Designing a minibinder for a plasmid stabilization protein

The target is a plasmid stabilization protein from Hyphomicrobiales.

Target sequence: MRVFVTDAAWDDMLDIVRTVARDNPQRADTFLDELYDACRDIGRFPLASPPLPDRPAAGIRRKVHGNYLIFYRLQAGTVEILRLVHGARDYERLLFPEG

Starting binder, 89 residues: MDVKKVFSEASNIAEKFSGSKRPSDSKEGKEFRKKYGLSDEDFYKLWPIVLFFVFVKKRELKKSSSFSIDSWLLKELEKEIEKIEKERQ

The two are predicted to dock like this:
Amino acid sequence: MRVFVTDAAWDDMLDIVRTVARDNPQRADTFLDELYDACRDIGRFPLASPPLPDRPAAGIRRKVHGNYLIFYRLQAGTVEILRLVHGARDYERLLFPEG
Amino acid sequence: MDVKKVFSEASNIAEKFSGSKRPSDSKEGKEFRKKYGLSDEDFYKLWPIVLFFVFVKKRELKKSSSFSIDSWLLKELEKEIEKIEKERQ
């Protein structure tokens, strides 16, 4: 299935790489490749993760990659990568700002 | 600082980086920082954006009709350069 990275997801990836580069500059390059490949990999088995249990009608799914969560949905035969967030963060407001 | 010149020179460092030192402390990194008057901290404000450009070029990522990754990253770099230049005041 085709994978589309949203503008918000690109912003998230840059923020993650900024954080990693400050702590481990050698890791930042390889981690960016890993994040992008993890997003692309969702297109191979897009139904492997169920919709979020708290908001199943939203159709948003979650894939774990290391300490990060990749949020996506299926739209018209495409995987839309919505957000990438550190798993320790409260991502509810990022995904559902209206509550 | 000239955004495109800074980008070009920093990208060359990123492509040549061996990983044996922190990029800012390499010979090339020190020369770059001296040329543009950059602290270690300021260098690492720019470095992630440069890595992203190299990544985009390496993978030949295409622009969408509504979003240009290259234009977005150049704008982010320009913002960081402006912040650095204002702090010199």

The site is mostly helical. Target Trp10, Met13, Leu14, Val17, Leu32 and Tyr36 form a hydrophobic surface, bordered by Arg18, several aspartates and a strand running from Val3 to Val5. The binder meets it mainly with helices 3 and 4 and the loop between them.

All structures and outcomes here are computed, not measured in an assay. Each round mutates the best design so far, the incumbent, and is judged against it. Mutations always refer to the binder.

1. Does Pro23→Leu/Phe67→Thr improve recognition of the target? Prediction: no, recognition worsens. Binder Phe67, in a loop, rests against target Asp7 and Trp10, whereas the small, polar threonine makes no lasting contact. Leu23, in another loop, only grazes target Asp29. The lost packing is a plausible cause, though the mutations are not tested separately.

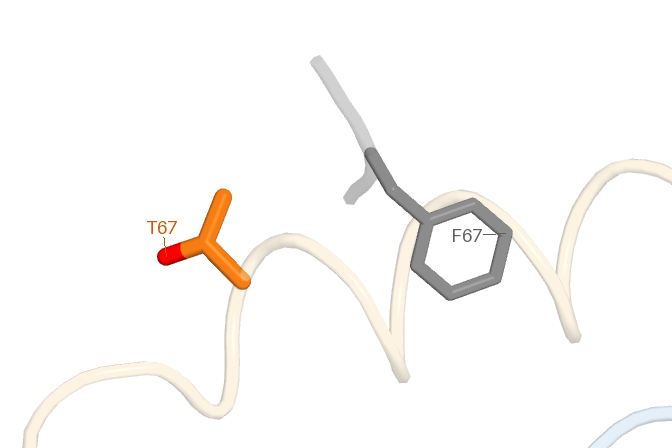
Phe67→Thr, with the old binder overlaid on the new pose and no target residue near enough to draw; close-ups show old side chains in gray, new ones in orange and target residues in blue. In every panel, a dashed line is a polar contact in that particular model; some don't hold up in repeat predictions, and the text doesn't count them.

2. Which tag fits Leu61→Gln/Glu76→Leu: better, worse or tie? Prediction: worse, by a wide margin. In the incumbent, loop residue Leu61 lies against target Trp10 and Tyr36, while Glu76 on helix 4 touches target Leu14 and forms a salt bridge with Arg18. The variant cannot be placed reliably on the target. Either a polar amide among aromatic rings or the missing negative charge could be responsible.

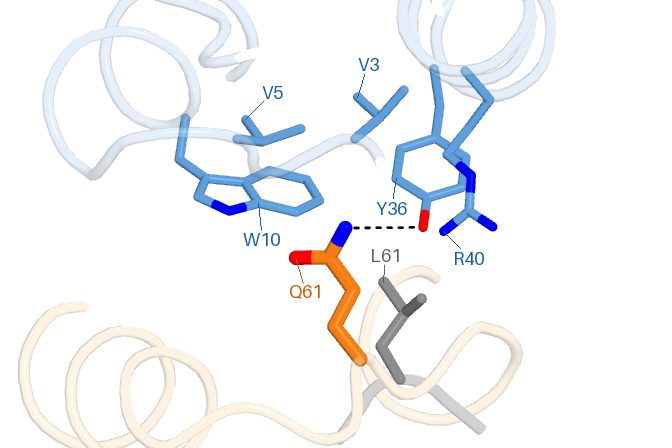
Leu61→Gln, with target Val3, Val5, Trp10, Tyr36 and Arg40.

3. For binding, is Lys21→Pro an upgrade or a downgrade? Prediction: a large downgrade. Binder Lys21 only brushes target Gln26, so little direct contact is at stake. With proline, however, binder Pro48 leaves target Ala21, and binder Glu76 sits near the like-charged target Asp11. Proline restricts the backbone, so it may reshape this loop and shift the whole pose.

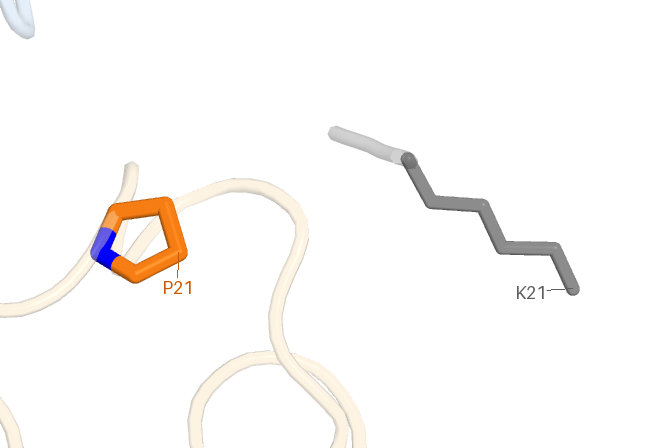
Lys21→Pro, with the old binder overlaid on the new pose and no target residue near enough to draw.

4. Does Lys58→Tyr/Arg59→Gly improve recognition? Prediction: no, recognition becomes much worse. Binder Lys58, at the end of helix 3, pairs with target Asp33. Its loop neighbor Arg59 pairs with Asp33 and Asp37 and leans on Tyr36. The variant has no dependable pose, probably because it removes positive charge facing an acidic patch.

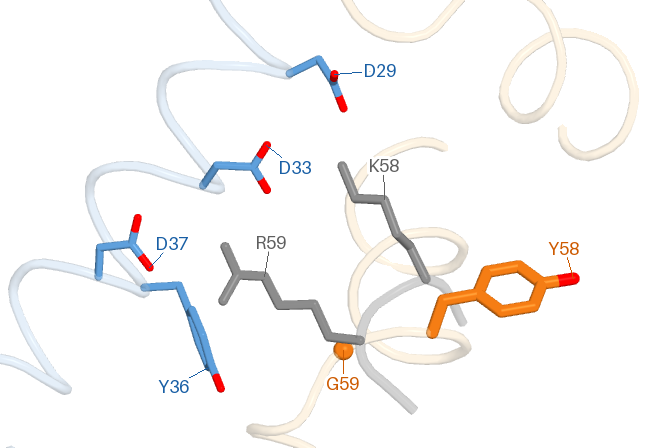
Lys58→Tyr/Arg59→Gly, with target Asp29, Asp33, Tyr36 and Asp37.

5. Is Gly19→Ser/Glu76→Asp better, worse or a tie? Prediction: worse. The binder loop loses its backbone hydrogen bond from position 19 to target Gln26. Asp76 keeps the salt bridge to target Arg18, but the shorter side chain no longer reaches Leu14. Binder Phe67 and Ile69 also come off target Trp10. Keeping the charge pair is not enough here, though either mutation could be to blame.

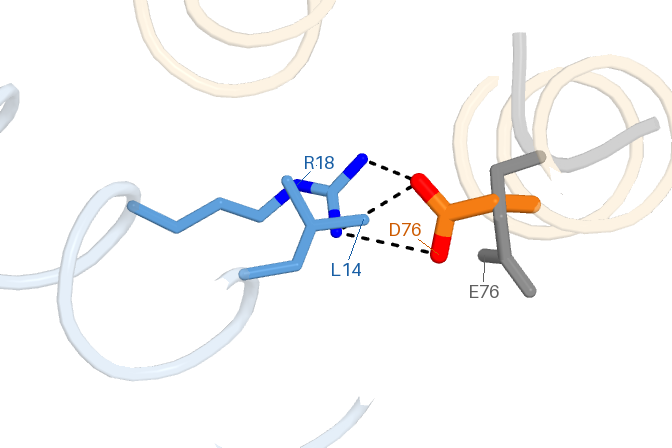
Glu76→Asp, with target Leu14 and Arg18.

6. Is Lys58→Phe an upgrade or a downgrade for binding? Prediction: a downgrade. The salt bridge to target Asp33 disappears, and the phenyl ring finds no steady partner. This lone mutation suggests that the acidic edge of the site favors a positive side chain over a hydrophobic one.

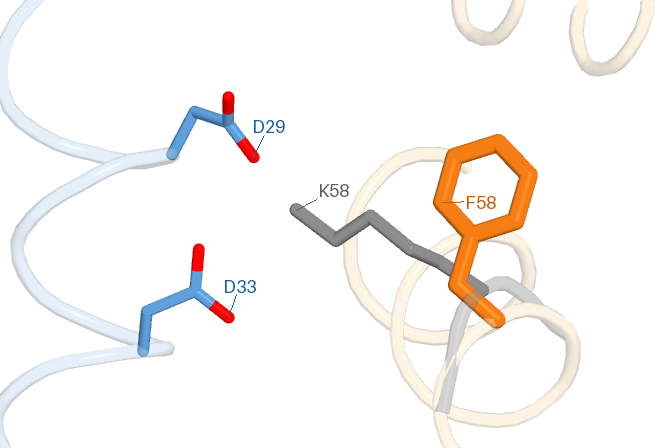
Lys58→Phe, with target Asp29 and Asp33.

7. Does Phe67→His give better recognition? Prediction: no, recognition worsens sharply. Histidine fails to keep phenylalanine's packing on target Asp7 and Trp10. Binder Ile69 also leaves Trp10, and binder Pro48 leaves target Val17 and Ala21. A smaller, more polar ring appears to unsettle the interface well beyond its own loop.

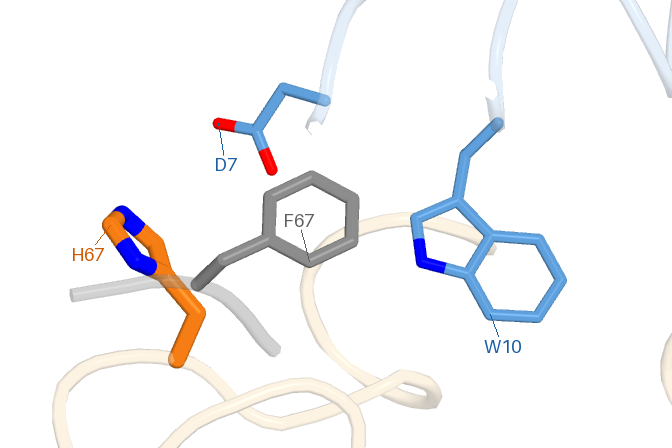
Phe67→His, with target Asp7 and Trp10.

8. Which tag fits Phe17→Tyr/Phe52→Leu: better, worse or tie? Prediction: better. On helix 3, Leu52 keeps phenylalanine's contacts with target Trp10, Leu14 and Leu32 but gives up Met13, while binder Val56 now reaches Trp10. The smaller side chain may let the helix settle more closely. Position 17, on helix 1, has no steady target contact before or after, but could act through the fold, so neither mutation earns sole credit. The variant becomes the incumbent.

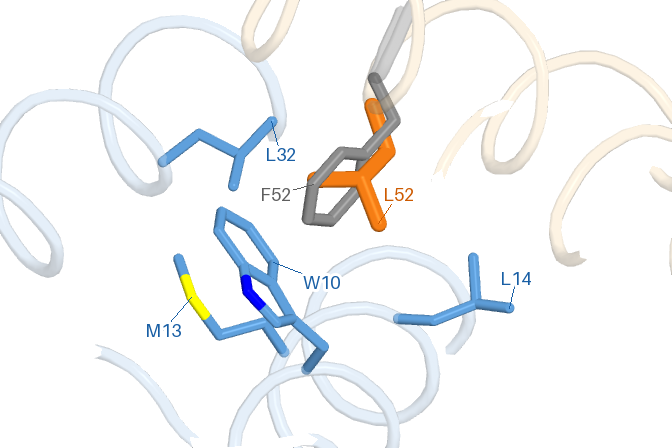
Phe52→Leu, with target Trp10, Met13, Leu14 and Leu32.

9. Is Phe55→His an upgrade or a downgrade? Prediction: an upgrade. Phe55, on helix 3, lies against target Leu32, Asp33 and Tyr36. Histidine gives up Tyr36, but packs against Leu32 and Asp29 and hydrogen-bonds to Asp29 and Asp33. A polar ring probably suits this boundary between hydrophobic and acidic surface. Nearby, binder Leu52 trades target Trp10 and Leu32 for Met13, binder Leu51 picks up Leu32, and binder Arg59 releases Asp37. His55 is carried forward with Tyr17 and Leu52.

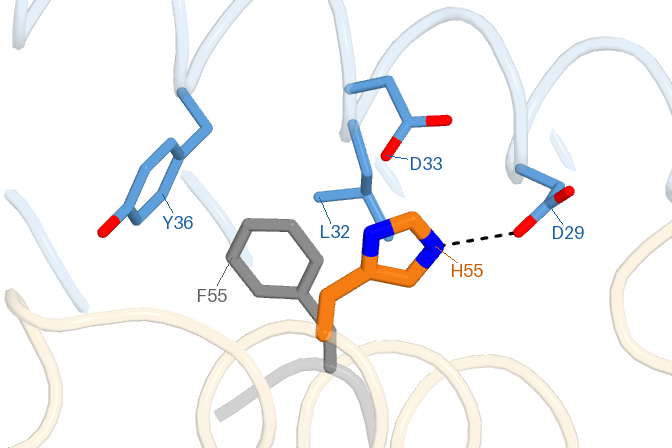
Phe55→His, with target Asp29, Leu32, Asp33 and Tyr36.

10. Does Ser18→Gly/Arg33→Lys improve recognition? Prediction: no, recognition is essentially unaffected. Binder loop position 18 skims target Pro25 and Asp29 with either residue. Position 33, on helix 2, keeps its charge and stays clear of the target. The incumbent stands.

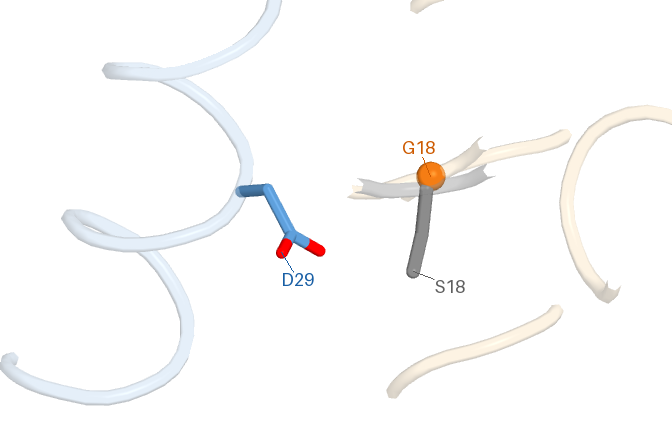
Ser18→Gly, with target Asp29.

11. Is Trp47→Tyr better, worse or a tie? Prediction: worse. Either ring at this helix 3 position makes only glancing contact with target Pro25, and binder Ser18 and Gly19 even gain hydrogen bonds to target Asp29. The contacts do not explain the decline; tryptophan may support the binder's own fold.

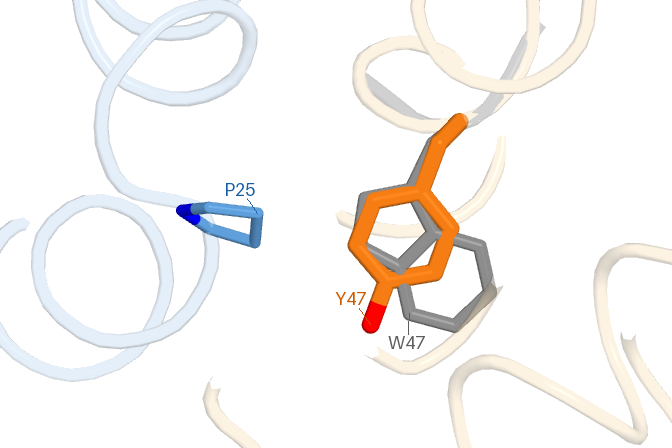
Trp47→Tyr, with target Pro25.

12. For binding, is Ile69→Val/Lys75→Ser an upgrade or a downgrade? Prediction: neither, a sideways move. Both positions lie on helix 4. Valine, also branched and hydrophobic, still reaches target Trp10, and position 75 has no lasting contact in either form. Neither mutation is kept.

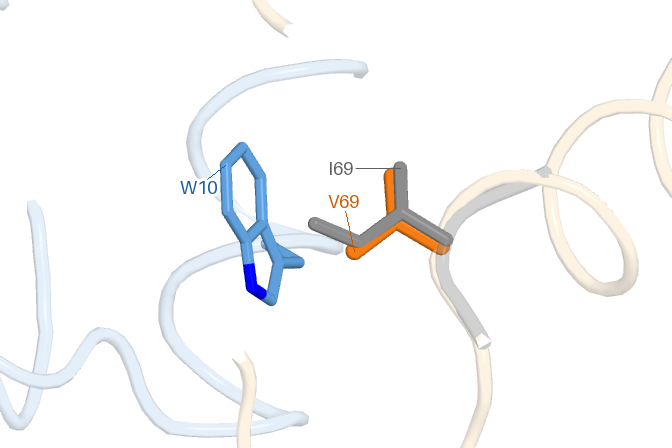
Ile69→Val, with target Trp10.

13. Does Phe67→Met/Arg88→Asn improve recognition? Prediction: no, recognition is about the same. Methionine loses the packing on target Asp7 and Trp10, and position 88, near the end of helix 4, stays away from the target. However, binder Lys62 and Ser64 gain backbone hydrogen bonds with target Val5, and binder Ser65 bonds to Asp7. These may compensate, which would make the Phe67 contacts useful but replaceable. The incumbent remains.

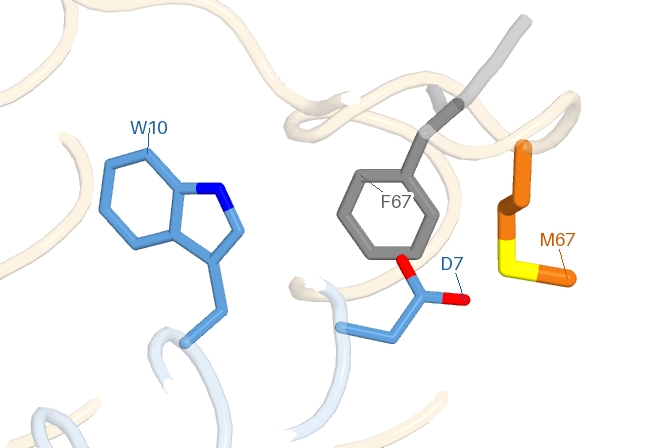
Phe67→Met, with target Asp7 and Trp10.

14. Which tag fits Gly19→Ser/Ile69→Val: better, worse or tie? Prediction: much worse. Ser19 keeps the backbone bond to target Gln26 and adds a hydrogen bond to Asp29, while Val69 still touches Trp10. Binder Lys62 moves near the like-charged target Arg2, but the contacts hardly explain so large a drop. Since Val69 is tolerated in round 12 and Ser19 also features in the decline of round 5, the loop may need glycine's backbone freedom.

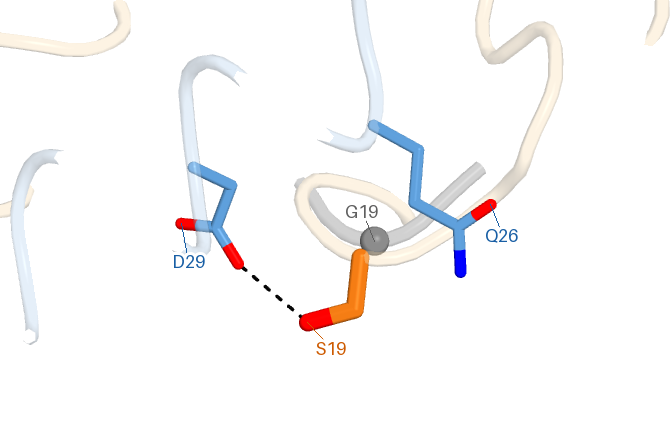
Gly19→Ser, with target Gln26 and Asp29.

15. Is Lys58→Arg an upgrade or a downgrade? Prediction: neither, the two are about level. Arginine drops the salt bridge to target Asp33 and only grazes Asp29, but binder Arg59 regains Asp37 and binder Ser64 forms a backbone bond with target Val5. Set beside round 6, this suggests that positive charge here matters more than one particular pairing. Lys58 stays.

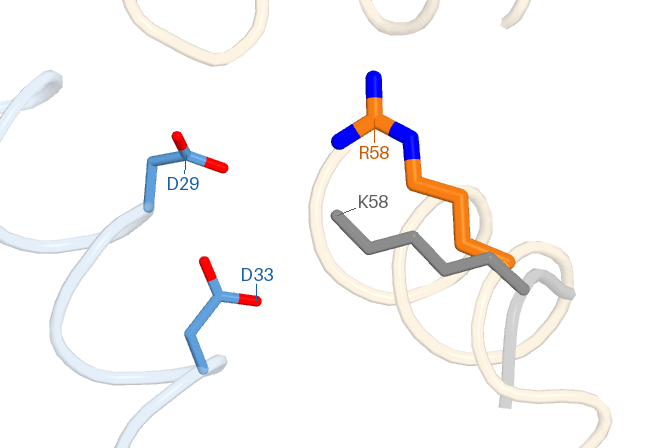
Lys58→Arg, with target Asp29 and Asp33.

16. Does Leu52→Phe/Ser64→Met improve recognition? Prediction: no, recognition is far worse. Phe52 adds target Trp10, Val17 and Leu32 to leucine's contacts with Met13 and Leu14. In the loop, Met64 exchanges serine's contact with target Phe4 for Val3 and Val5, including a backbone bond to Val5. The richer contacts do not explain the result. Crowding at position 52 would agree with round 8, but Met64 may share the blame.

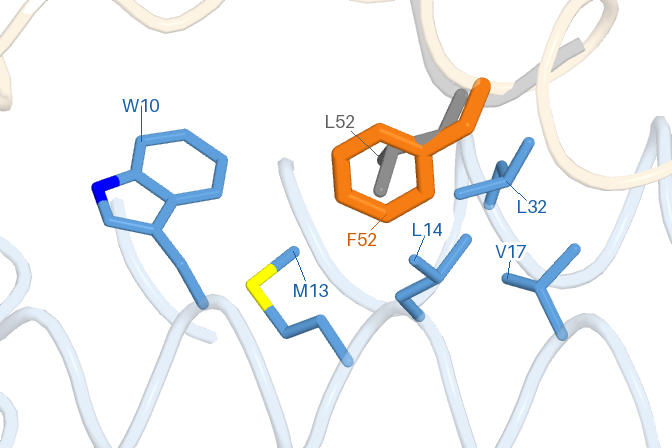
Leu52→Phe, with target Trp10, Met13, Leu14, Val17 and Leu32.

The best design overall comes from round 9 and carries Phe17→Tyr/Phe52→Leu/Phe55→His. It is predicted to bind far better than the starting design, with a confidently modelled interface.

Final sequence: MDVKKVFSEASNIAEKYSGSKRPSDSKEGKEFRKKYGLSDEDFYKLWPIVLLFVHVKKRELKKSSSFSIDSWLLKELEKEIEKIEKERQ

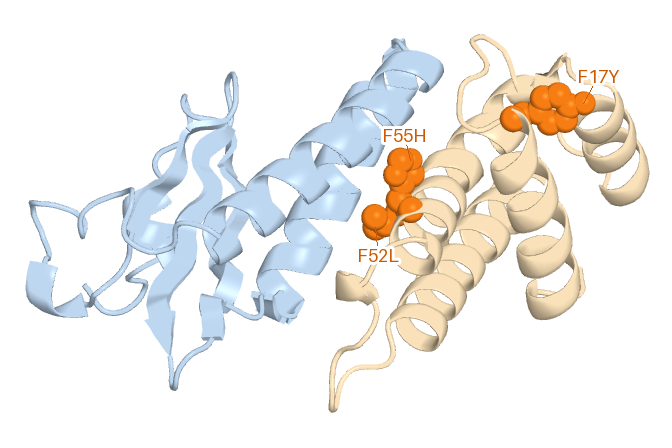
The whole final complex, with the target in pale blue, the binder in pale orange and side chains that differ from the start as orange spheres.

What does this target want? The predictions favor nonpolar side chains over its hydrophobic center: binder Pro48, Leu51 and Leu52 along target Val17, Leu32, Met13 and Leu14, and binder Val56, Phe67, Ile69 and Trp72 around target Trp10. Binder Leu61 covers target Val3, Val5 and Tyr36. Leucine appears preferable to phenylalanine at 52, although that mutation is never tested alone.

At the edges, the predictions favor complementary polar groups. Binder His55 hydrogen-bonds to target Asp29 and Asp33, with positive residues at 58 and 59 beside it, while binder Glu76 and Glu80 face target Arg18. They also favor keeping binder Trp47 and probably Gly19, and avoiding proline at 21, aromatic rings at 58 and polar residues at 67. Extra contacts alone are no guarantee of better predicted binding.